# Minibinder design against spore-associated protein A

The target is spore-associated protein A from Actinomycetes.

Target sequence: MRRNAFRLLGAAAVIAATAVVSTPAGADTYMVGSCGSGYSVQEAFPLSSDTAPATGSGIIFLYYNGSTGKNCAILRRDVDFVASGGMGITLRVSDGQVATDASSTYRSYAGPVYLYGRGHCVSVDAWVRGFWKDSAYLPHTDTGGIAWSHCG

Starting binder, 94 residues: MAEILRRLAEVLSPEVARESLELIVEAVAEYLEGLDPEEALIVIVRVRTPDPDDPSKRIIVKIRAVVFIDDDGKLKIKLFIRIYDDEDDELYRR

Structure prediction before any mutation:
């Protein structure tokens, strides 16, 4: 009688807390614009902010065409990042070549830019200026780059 | 792959990590079957889950897999995870 009055009911509240289940809603897929026929991706590199590395507000895609010997680079923003201050990308070859595509009015991507890179190293740097639309932050600039590499 | 599951399990329960991986694998399989390997694919899985430090709040775990076939013909999957609060966006306005 009174011994069965032990409040097992407190355990019921804990059980209710464990009933919360998180399930992914599904996957969204996006194709990244290509540099055209014959190009294969060599590298994908995320931009960073001064407060969080590799957040990927933009991603640099570096391509190579084995038939032509050309490299190509594109910067694409994350779908959740509003590029309100624009975007830019610069491709460099170790022989001194440079190609830049940048504007404060770009909102979706920068590039493609093309340079002959066979037998040389290449580097890429890029930036995006804006904010994450799921955050209440002031506009900021994220940057990143691919260091001299892909020498061949 | 085992490394992808390991990274997902650092931020998600084992069951949710497995379910998220299954979605990524399905998208990769479709990419391999019907997509031009000269293009890269981005797969995004978003999980709204209770904050383990405050169950009355929610966080969003955004998983982004960048998928491509490199110039050696090898499949590459690069994983980027961003976690943020699932709060009202009143601070979003400026």
């Amino acid at each position: 009688m009174r011994r069965n009055a032990f409040r097992l009911l407190g355990a019921a509240a804990v059980i209710a807390a464990t009933a919360v289940v998180s399930t992914p809603a599904g996957a969204d897929t996006y194709m990244v614009g290509s540099c055209g026929s014959g190009y294969s991706v060599q590298e994908a590199f995320p931009l960073s902010s001064d407060t969080a590395p590799a957040t990927g507000s933009g991603i640099i895609f570096l391509y190579y065409n084995g038939s032509t010997g050309k490299n190509c680079a594109i910067l694409r923003r994350d779908v959740d990042f509003v590029a309100s201050g624009g975007m830019g990308i610069t491709l460099r070859v170790s022989d001194g070549q440079v190609a830049t595509d940048a504007s404060s009015t770009y909102r979706s991507y920068a590039g493609p830019v093309y340079l002959y890179g066979r037998g040389h190293c290449v580097s890429v740097d890029a930036w995006v200026r804006g904010f994450w639309k799921d955050s209440a932050y002031l506009p900021h600039t994220d940057t990143g780059g691919i260091a001299w590499s892909h020498c061949g | 792959m085992a490394e992808i599951l390991r990274r997902l399990a650092e931020v998600l329960s084992p069951e949710v990590a497995r379910e998220s991986l299954e979605l990524i694998v399905e998208a990769v399989a479709e990419y391999l079957e019907g997509l031009d390997p000269e293009e890269a694919l981005i797969v995004i899985v978003r999980v709204r889950t209770p904050d383990p430090d405050d169950p009355s709040k929610r966080i969003i775990v955004k998983i982004r897999a960048v998928v491509f076939i490199d110039d050696d013909g090898k499949l590459k999957i690069k994983l980027f995870i961003r976690i943020y609060d699932d709060e009202d966006d009143e601070l979003y306005r400026r």

Every structure and every effect on binding described here was computed as an interface score or model; none was measured in an experiment.

## Strand 1, helix 2 and the tail

Trial 1 combined p.Glu39Gln, p.Ala40Arg and p.Arg94Asp. The triple variant's affinity probably sank far below that of the parent, meaning the best design so far, which was kept. In the parent, Glu39 lay against the target's Met31, and Arg94 against its Tyr137. Ala40, on strand 1, paired backbone to backbone with target Val32 and touched target Phe61. The variant gave no trustworthy placement, so its new contacts can't be read. A bulky, charged arginine replacing a small alanine beside Phe61 may have been part of the trouble, but the three swaps were not separated.

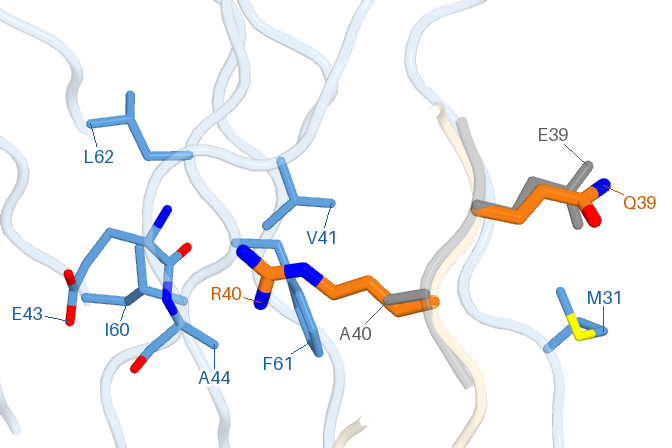
Close-up of p.Ala40Arg and p.Glu39Gln laid onto the earlier design's pose, with old side chains gray, new ones orange and target residues, including Met31, Glu43 and Phe61, blue. These views use one predicted model apiece and draw its polar contacts as dashes; some don't hold up in repeat predictions, and the text doesn't count them.

Trial 2 made one swap in helix 2, p.Val16Ala. The modeled complex suggested that it left binding about level with the parent, which stayed in place. Val16 had packed against the target's Ser22 and Pro24; the shorter alanine only grazed them. The salt bridge between binder Lys78 and target Glu43 was also absent from the new model. The valine's extra bulk probably mattered little at this spot.

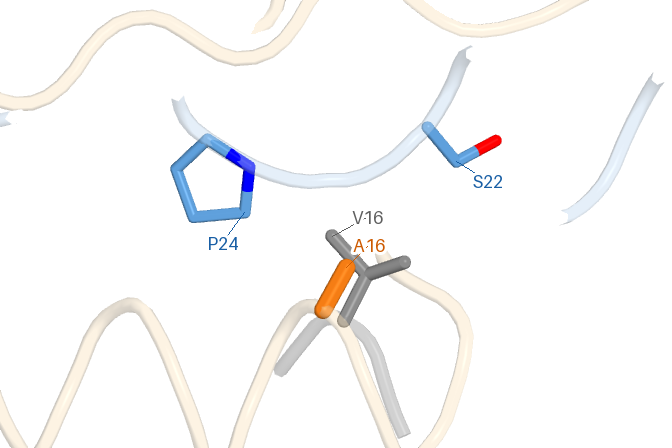
Close-up of p.Val16Ala beside target Ser22 and Pro24.

Trial 3 tested p.Glu90Lys, in a loop near the binder's C-terminus. On the predictions, I'd call it neutral for binding the target, and the parent did not change. Neither side chain had a lasting contact with the target, so reversing the charge probably had little to act on. Elsewhere, the backbone of binder Arg46 gained a hydrogen bond with that of target Ala25.

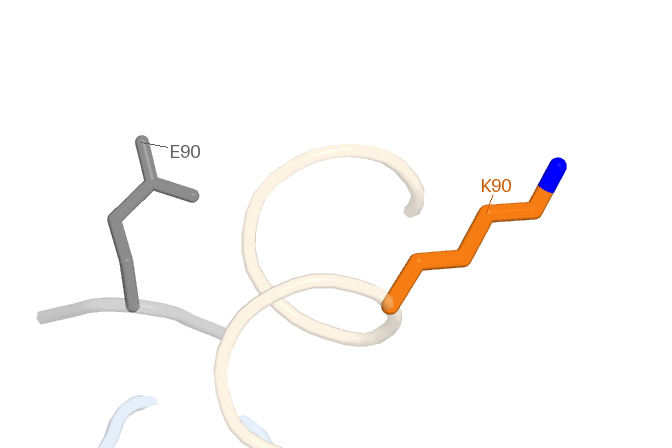
Close-up of p.Glu90Lys, with the old binder laid onto the new pose and no target residue close enough to be drawn.

Trial 4 joined p.Ala27Tyr in helix 2, p.Arg46Tyr in strand 1 and p.Arg64Lys in strand 2. With all three included, the binder was predicted to underperform the parent, which was retained. Tyr27 gained packing on the target's Ala27 and Thr29. Arg46 had formed salt bridges with target Asp28 and Asp80, whereas Tyr46 kept only a hydrogen bond to Asp80. Lys64 held its salt bridge to target Asp78 and a bond to the backbone of Gly56, but lost the one to Thr55. The whole pose also moved. Losing a positive charge opposite two aspartates is a plausible cause, though not an isolated one.

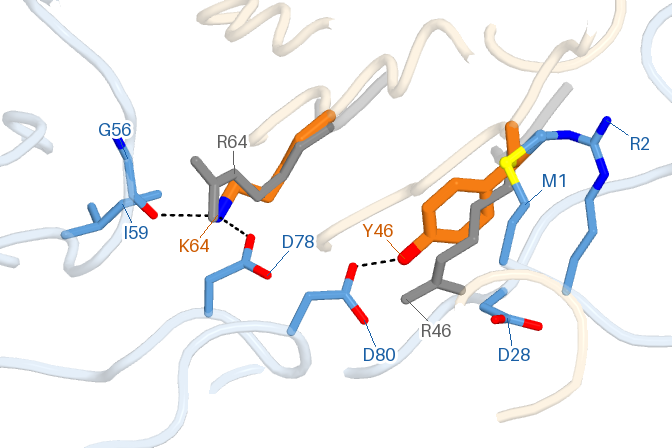
Close-up of p.Arg46Tyr and p.Arg64Lys near target Asp28, Gly56, Asp78 and Asp80.

Trial 5 changed strand 1 alone, with p.Leu41Val. The variant's affinity probably stayed level with the parent's, and the parent was kept. Leu41 had rested on target Met31; Val41 did the same and also reached Thr29. In exchange, binder Val43 lost its packing on Thr29, and Lys78 its salt bridge to Glu43. Both side chains at 41 are nonpolar, which probably suits Met31 either way.

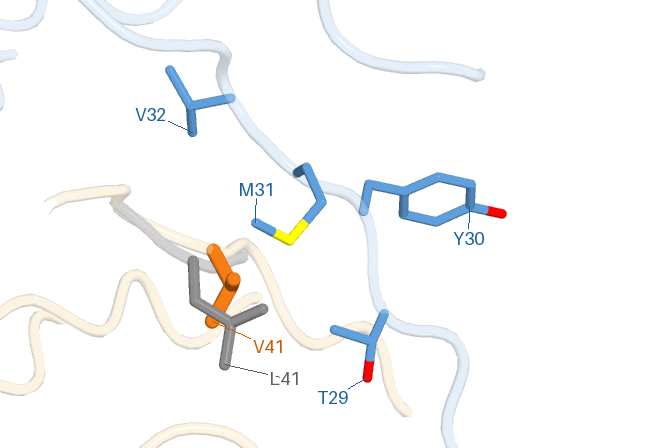
Close-up of p.Leu41Val near target Thr29, Tyr30, Met31 and Val32.

Trial 6 brought together p.Ile44Gln, p.Arg64Lys and p.Arg94Leu. The modeled complex suggested no real change in binding versus the parent, which remained. Gln44 preserved the strand's backbone pairing with target Asp28 but gave up the packing of Ile44 on Tyr30. Lys64 again kept its salt bridge to Asp78, and Leu94 lost the contact with Tyr137. Lysine's retained positive charge may explain why position 64 tolerated the change, although a combined result can hide effects that cancel.

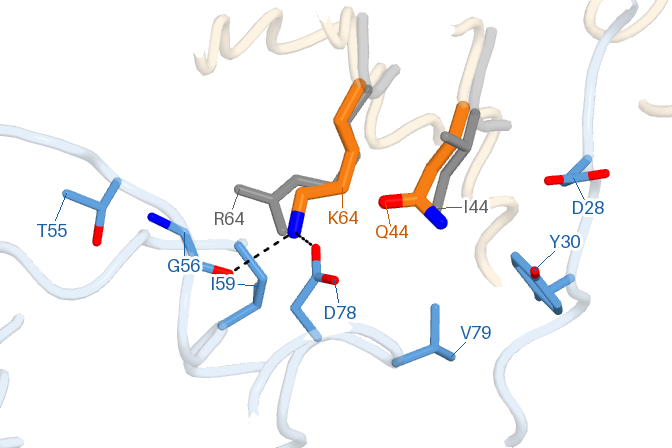
Close-up of p.Ile44Gln and p.Arg64Lys near target Asp28, Tyr30, Gly56 and Asp78.

## Helix 2 and the strand 3 charges

Trial 7 returned to helix 2 with p.Tyr31Asn. On the predictions, I'd call it a winner for binding the target, and it became the new parent. Tyr31 had made no steady contact, while Asn31 just grazed the target's Thr29 and Met31. Binder Ile44 lost its packing on Tyr30, and the Lys78 salt bridge to Glu43 was missing. As a lone swap, p.Tyr31Asn earns the predicted gain, but these contacts don't account for it. A smaller side chain may simply crowd the area less.

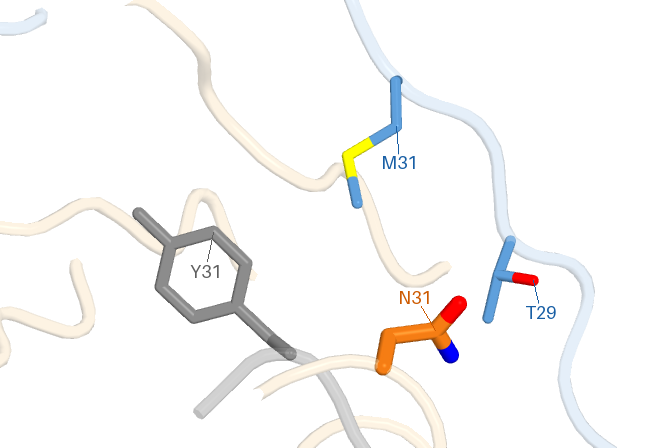
Close-up of p.Tyr31Asn near target Thr29 and Met31.

Trial 8 repeated p.Glu90Lys, now on the new parent. With this swap included, the binder was predicted to track the parent closely, and the parent stayed. Residue 90 still had no lasting contact in either form; the one recorded loss was the packing of binder Tyr92 on target Ala136. Distance from the target again seems the likeliest reason for so small an effect.

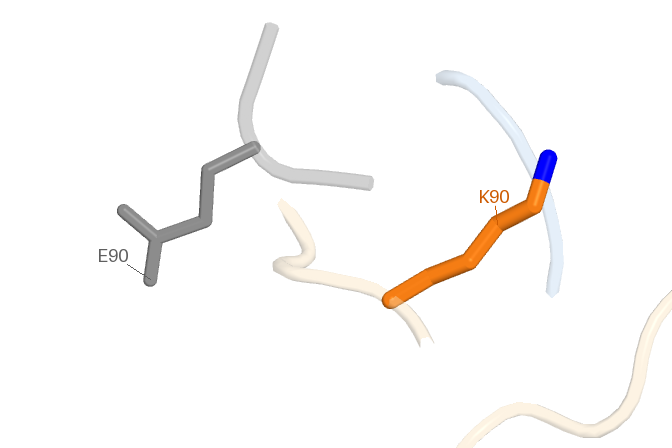
Close-up of p.Glu90Lys on the later parent, with the old binder laid onto the new pose and no target residue close enough to be drawn.

Trial 9 put together p.Ala27Gly, p.Arg46Gln and p.Arg82Gly. The variant's affinity probably dropped far below the parent's, which was retained. Gly27 still brushed target Thr29. Gln46 kept a backbone pairing with target Ala25 but lost the salt bridges to Asp28 and Asp80. On strand 3, Arg82 had packed on target Trp132 and bridged to Asp134; glycine did neither. Removing two positive charges that faced target aspartates probably hurt, though the share of each swap is unknown.

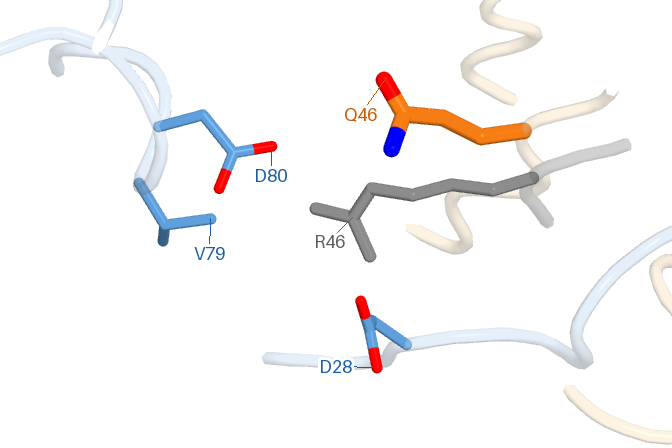
Close-up of p.Arg46Gln near target Asp28, Val79 and Asp80.

Trial 10 combined p.Val16Ala and p.Gly34Glu in helix 2 with p.Lys78Arg in strand 3. The modeled complex suggested tighter binding than the parent's, so the triple variant took over as parent. Ala16 touched Ser22 and Pro24 only lightly, and Glu34 grazed target Met31 much as Gly34 had. Lys78 had bonded to the backbone of target Ala44; Arg78 formed a salt bridge with Glu43 instead. Nearby, binder Val66 gained packing on Ala44, and Phe68 on Gln42. The new charge pair is a reasonable candidate for the gain, but no trial isolated it. Alone on the starting design, p.Val16Ala had been about neutral.

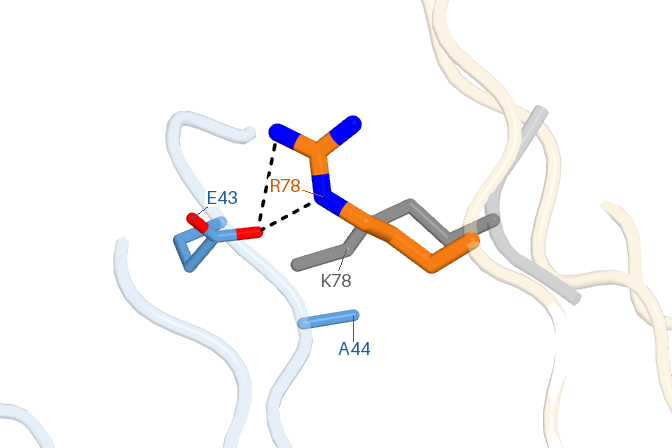
Close-up of p.Lys78Arg near target Glu43 and Ala44.

Trial 11 revisited the same helix position with p.Ala16Glu. On the predictions, I'd call it neutral for binding the target, and the parent held. Glu16 packed on target Ser22, where Ala16 had only grazed it and Pro24. The backbone of binder Arg48 also gained a hydrogen bond to Ser22. A polar residue such as Ser22 can probably accommodate a glutamate, without much benefit.

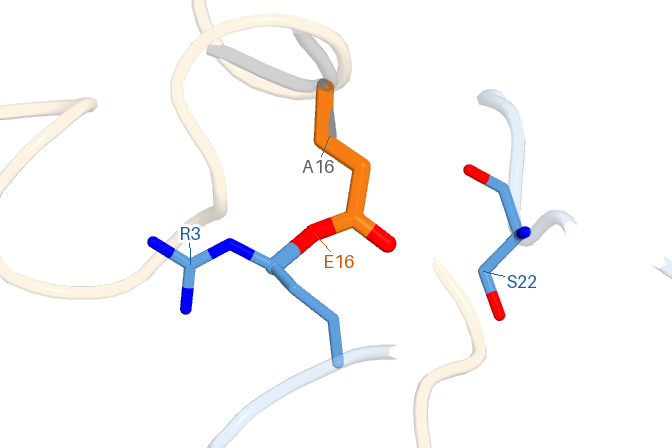
Close-up of p.Ala16Glu near target Arg3 and Ser22.

Trial 12 grouped p.Asn31Tyr, p.Glu39Arg and p.Arg82Glu. With these included, the binder was predicted to fall far short of the parent, which was kept. The first swap undid the change from trial 7. Asn31 and Glu39 had made only light contacts around target Met31, whereas Arg82 had packed on Trp132 and bridged to Asp134. No reliable pose emerged for the variant. Glutamate at 82 would set like charges against each other at Asp134, a likely but unseparated contributor.

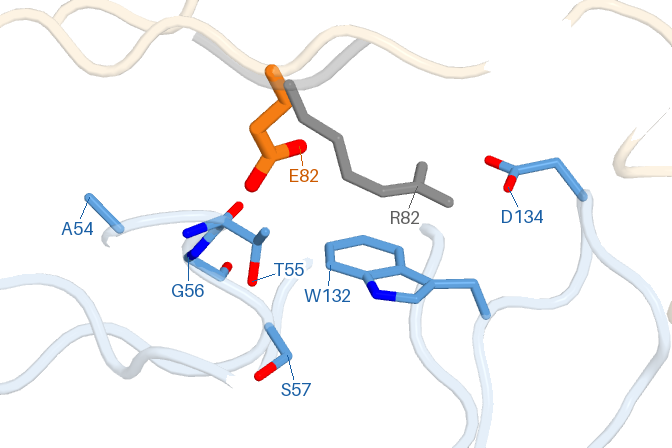
Close-up of p.Arg82Glu laid onto the earlier design's pose, near target Thr55, Trp132 and Asp134.

## The entry loop, the strands and their edges

Trial 13 combined p.Pro37Tyr, p.Ala40Leu and p.Phe68Met. The variant's affinity probably fell far below the parent's, and the parent stayed. Pro37, in the loop before strand 1, had packed on target Ser40 and paired through its backbone with Val41; Tyr37 made only passing contacts. Leu40 kept the pairing with Val32 and packed on both Val32 and Phe61. Met68 held on to Val41 but lost Gln42 and Glu43. The pose shifted as well. Extra bulk at 37 and 40 may have forced that movement, but the swaps can't be told apart.

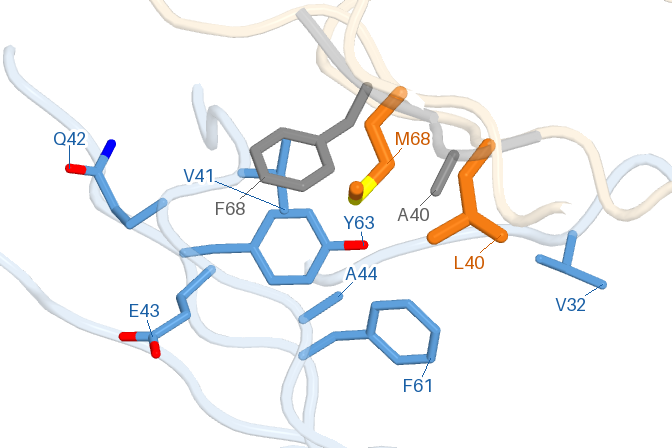
Close-up of p.Ala40Leu and p.Phe68Met near target Val32, Val41, Gln42 and Phe61.

Trial 14 joined p.Val43Leu, p.Arg64Phe and p.Arg78Leu. The modeled complex suggested much looser binding than the parent's, which was retained. Leu43 merely skimmed target Asp28 and Thr29, where Val43 had packed on Thr29. Phe64 packed on Ile59 and Asp78 but lost the salt bridge to Asp78 and the hydrogen bonds to the backbone of Thr55 and Gly56. Leu78 packed on Ala44 and lost its salt bridge to Glu43. Uncharged side chains can't replace those charge pairs, which probably explains part of the drop.

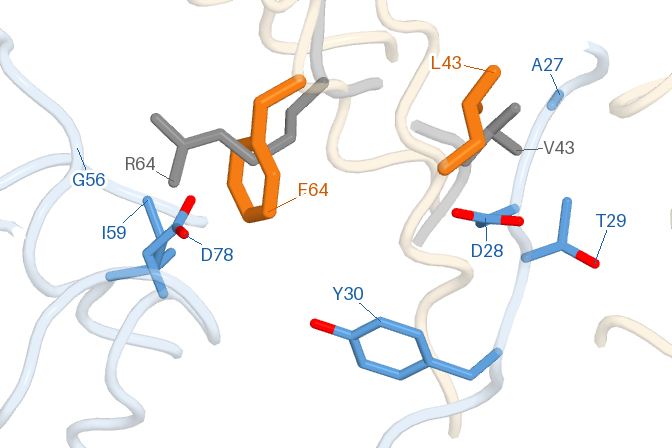
Close-up of p.Arg64Phe and p.Val43Leu near target Asp28, Thr29, Ile59 and Asp78.

Trial 15 brought together p.Pro37Arg, p.Val66Ala and p.Arg82Tyr. On the predictions, I'd call the combination a heavy loser for binding the target, and the parent was unchanged. Arg37 lost both the packing on Ser40 and the pairing with Val41. Ala66 still met target Phe61 but no longer Ala44. Tyr82 grazed Ala54 and Thr55 instead of engaging Trp132 and Asp134, and the pose moved. Tyrosine has no positive charge to offer Asp134, one likely reason among several.

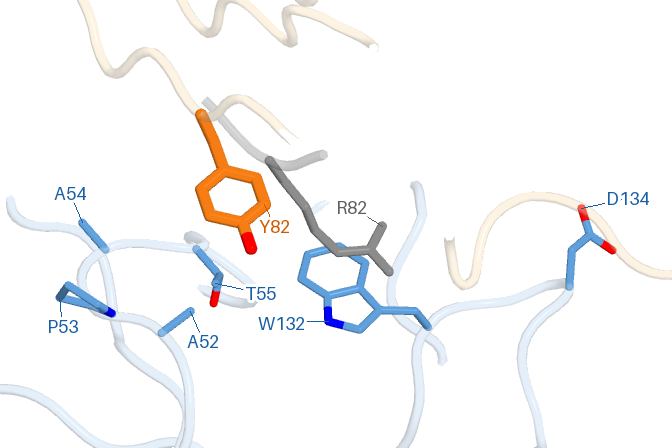
Close-up of p.Arg82Tyr near target Ala54, Thr55, Trp132 and Asp134.

Trial 16 tested p.Asp85Lys at the end of strand 3. With it included, the binder was predicted to perform about as the parent did, and the parent stayed. Asp85 had no steady contact, and Lys85 only brushed target Asp134. The charges are opposite, but so slight a contact probably adds little.

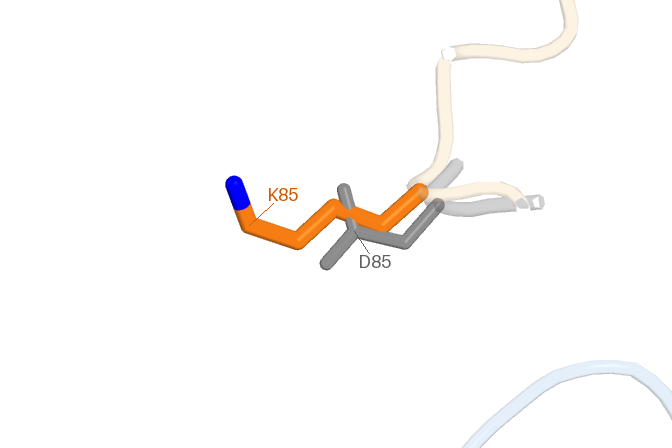
Close-up of p.Asp85Lys, with no target residue close enough to be drawn.

Trial 17 combined p.Leu35Ile, p.Leu41Met and p.Arg48Gln. The variant's affinity probably stayed level with the parent's, which was kept. Ile35 touched target Met31 more lightly than Leu35 had, while Met41 still packed on it. Gln48 grazed Ser22 and Thr23 rather than Val21. Binder Tyr84 gained a hydrogen bond to Asp134. Keeping nonpolar side chains at 35 and 41 probably preserved the match with Met31.

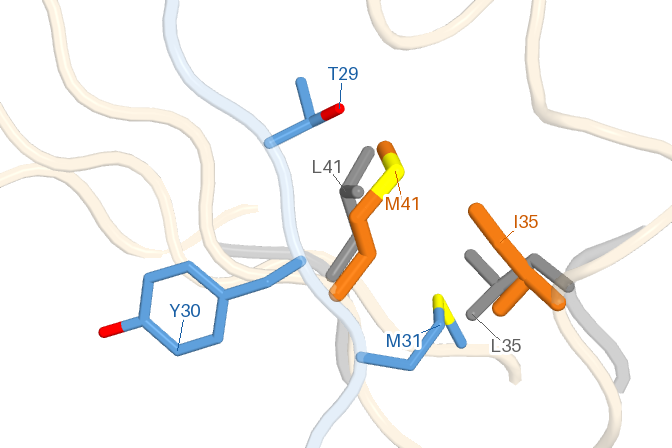
Close-up of p.Leu41Met and p.Leu35Ile near target Thr29, Tyr30 and Met31.

Trial 18 made a single swap in helix 2, p.Ser20Asp. The modeled complex suggested far looser binding than the parent's, so the parent stood. Ser20 had only brushed target Pro24, and Asp20 had no steady contact. The pose shifted, and binder Glu19 and Val47 both lost their packing on Pro24. A charged side chain probably suits this nonpolar neighbor poorly, though so light a contact doesn't fully explain so large a drop.

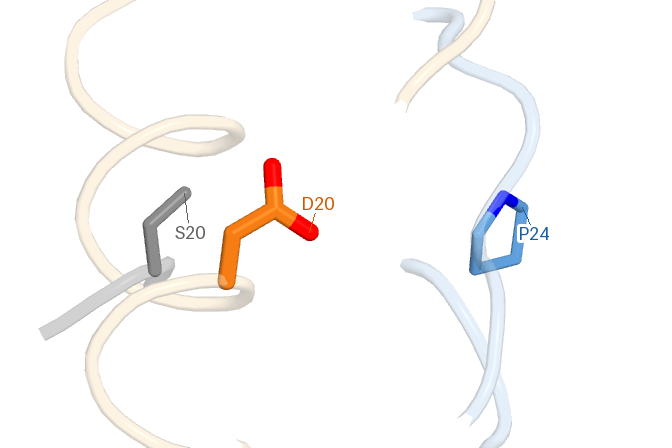
Close-up of p.Ser20Asp near target Pro24.

## The complete complex

The overall best was the design from trial 10, carrying p.Val16Ala, p.Tyr31Asn, p.Gly34Glu and p.Lys78Arg. It was predicted to bind far better than the starting design.

Final binder: MAEILRRLAEVLSPEAARESLELIVEAVAENLEELDPEEALIVIVRVRTPDPDDPSKRIIVKIRAVVFIDDDGKLKIRLFIRIYDDEDDELYRR

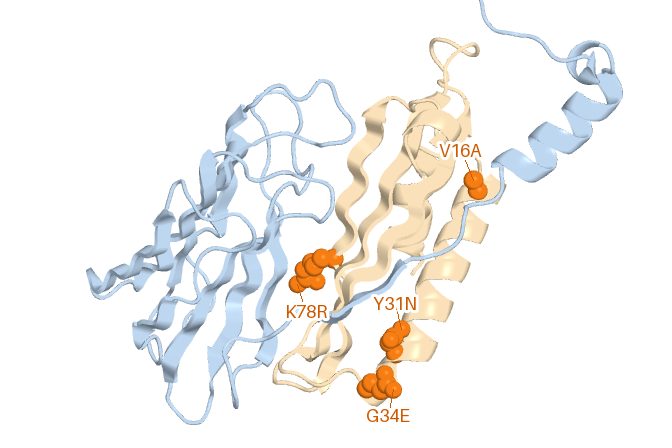
The whole final complex, with the target pale blue, the binder pale orange and the side chains that differ from the start shown as orange spheres.

## What this target wants from a binder

The predictions favor a strand 1 that pairs with the target's backbone at Asp28, Tyr30 and Val32, flanked by positive charges. Arginine at 46 faces Asp28 and Asp80, and arginine at 82 covers Trp132 and Asp134. Every replacement tried at either position came in a losing combination. At 64, opposite Asp78, arginine or lysine looks workable, while phenylalanine appeared only in a heavy loss. Arginine at 78 can pair with Glu43 and arrived with a gain; leucine there arrived with a loss. None of these charge effects was isolated.

Around Met31, positions 35 and 41 want nonpolar side chains and seem relaxed about their exact shape. Small alanine at 40 and proline at 37 are the safer choices, since both alternatives tried at each belonged to large predicted losses. The same caution covers Val43, Val66 and Phe68, each altered only once and in company.

In helix 2, asparagine at 31 has the clearest support, from a single swap. Aspartate at 20 is the clearest thing to avoid. Position 16 accepted valine, alanine or glutamate with little predicted change, and 85 and 90, at the edge, offered little to gain.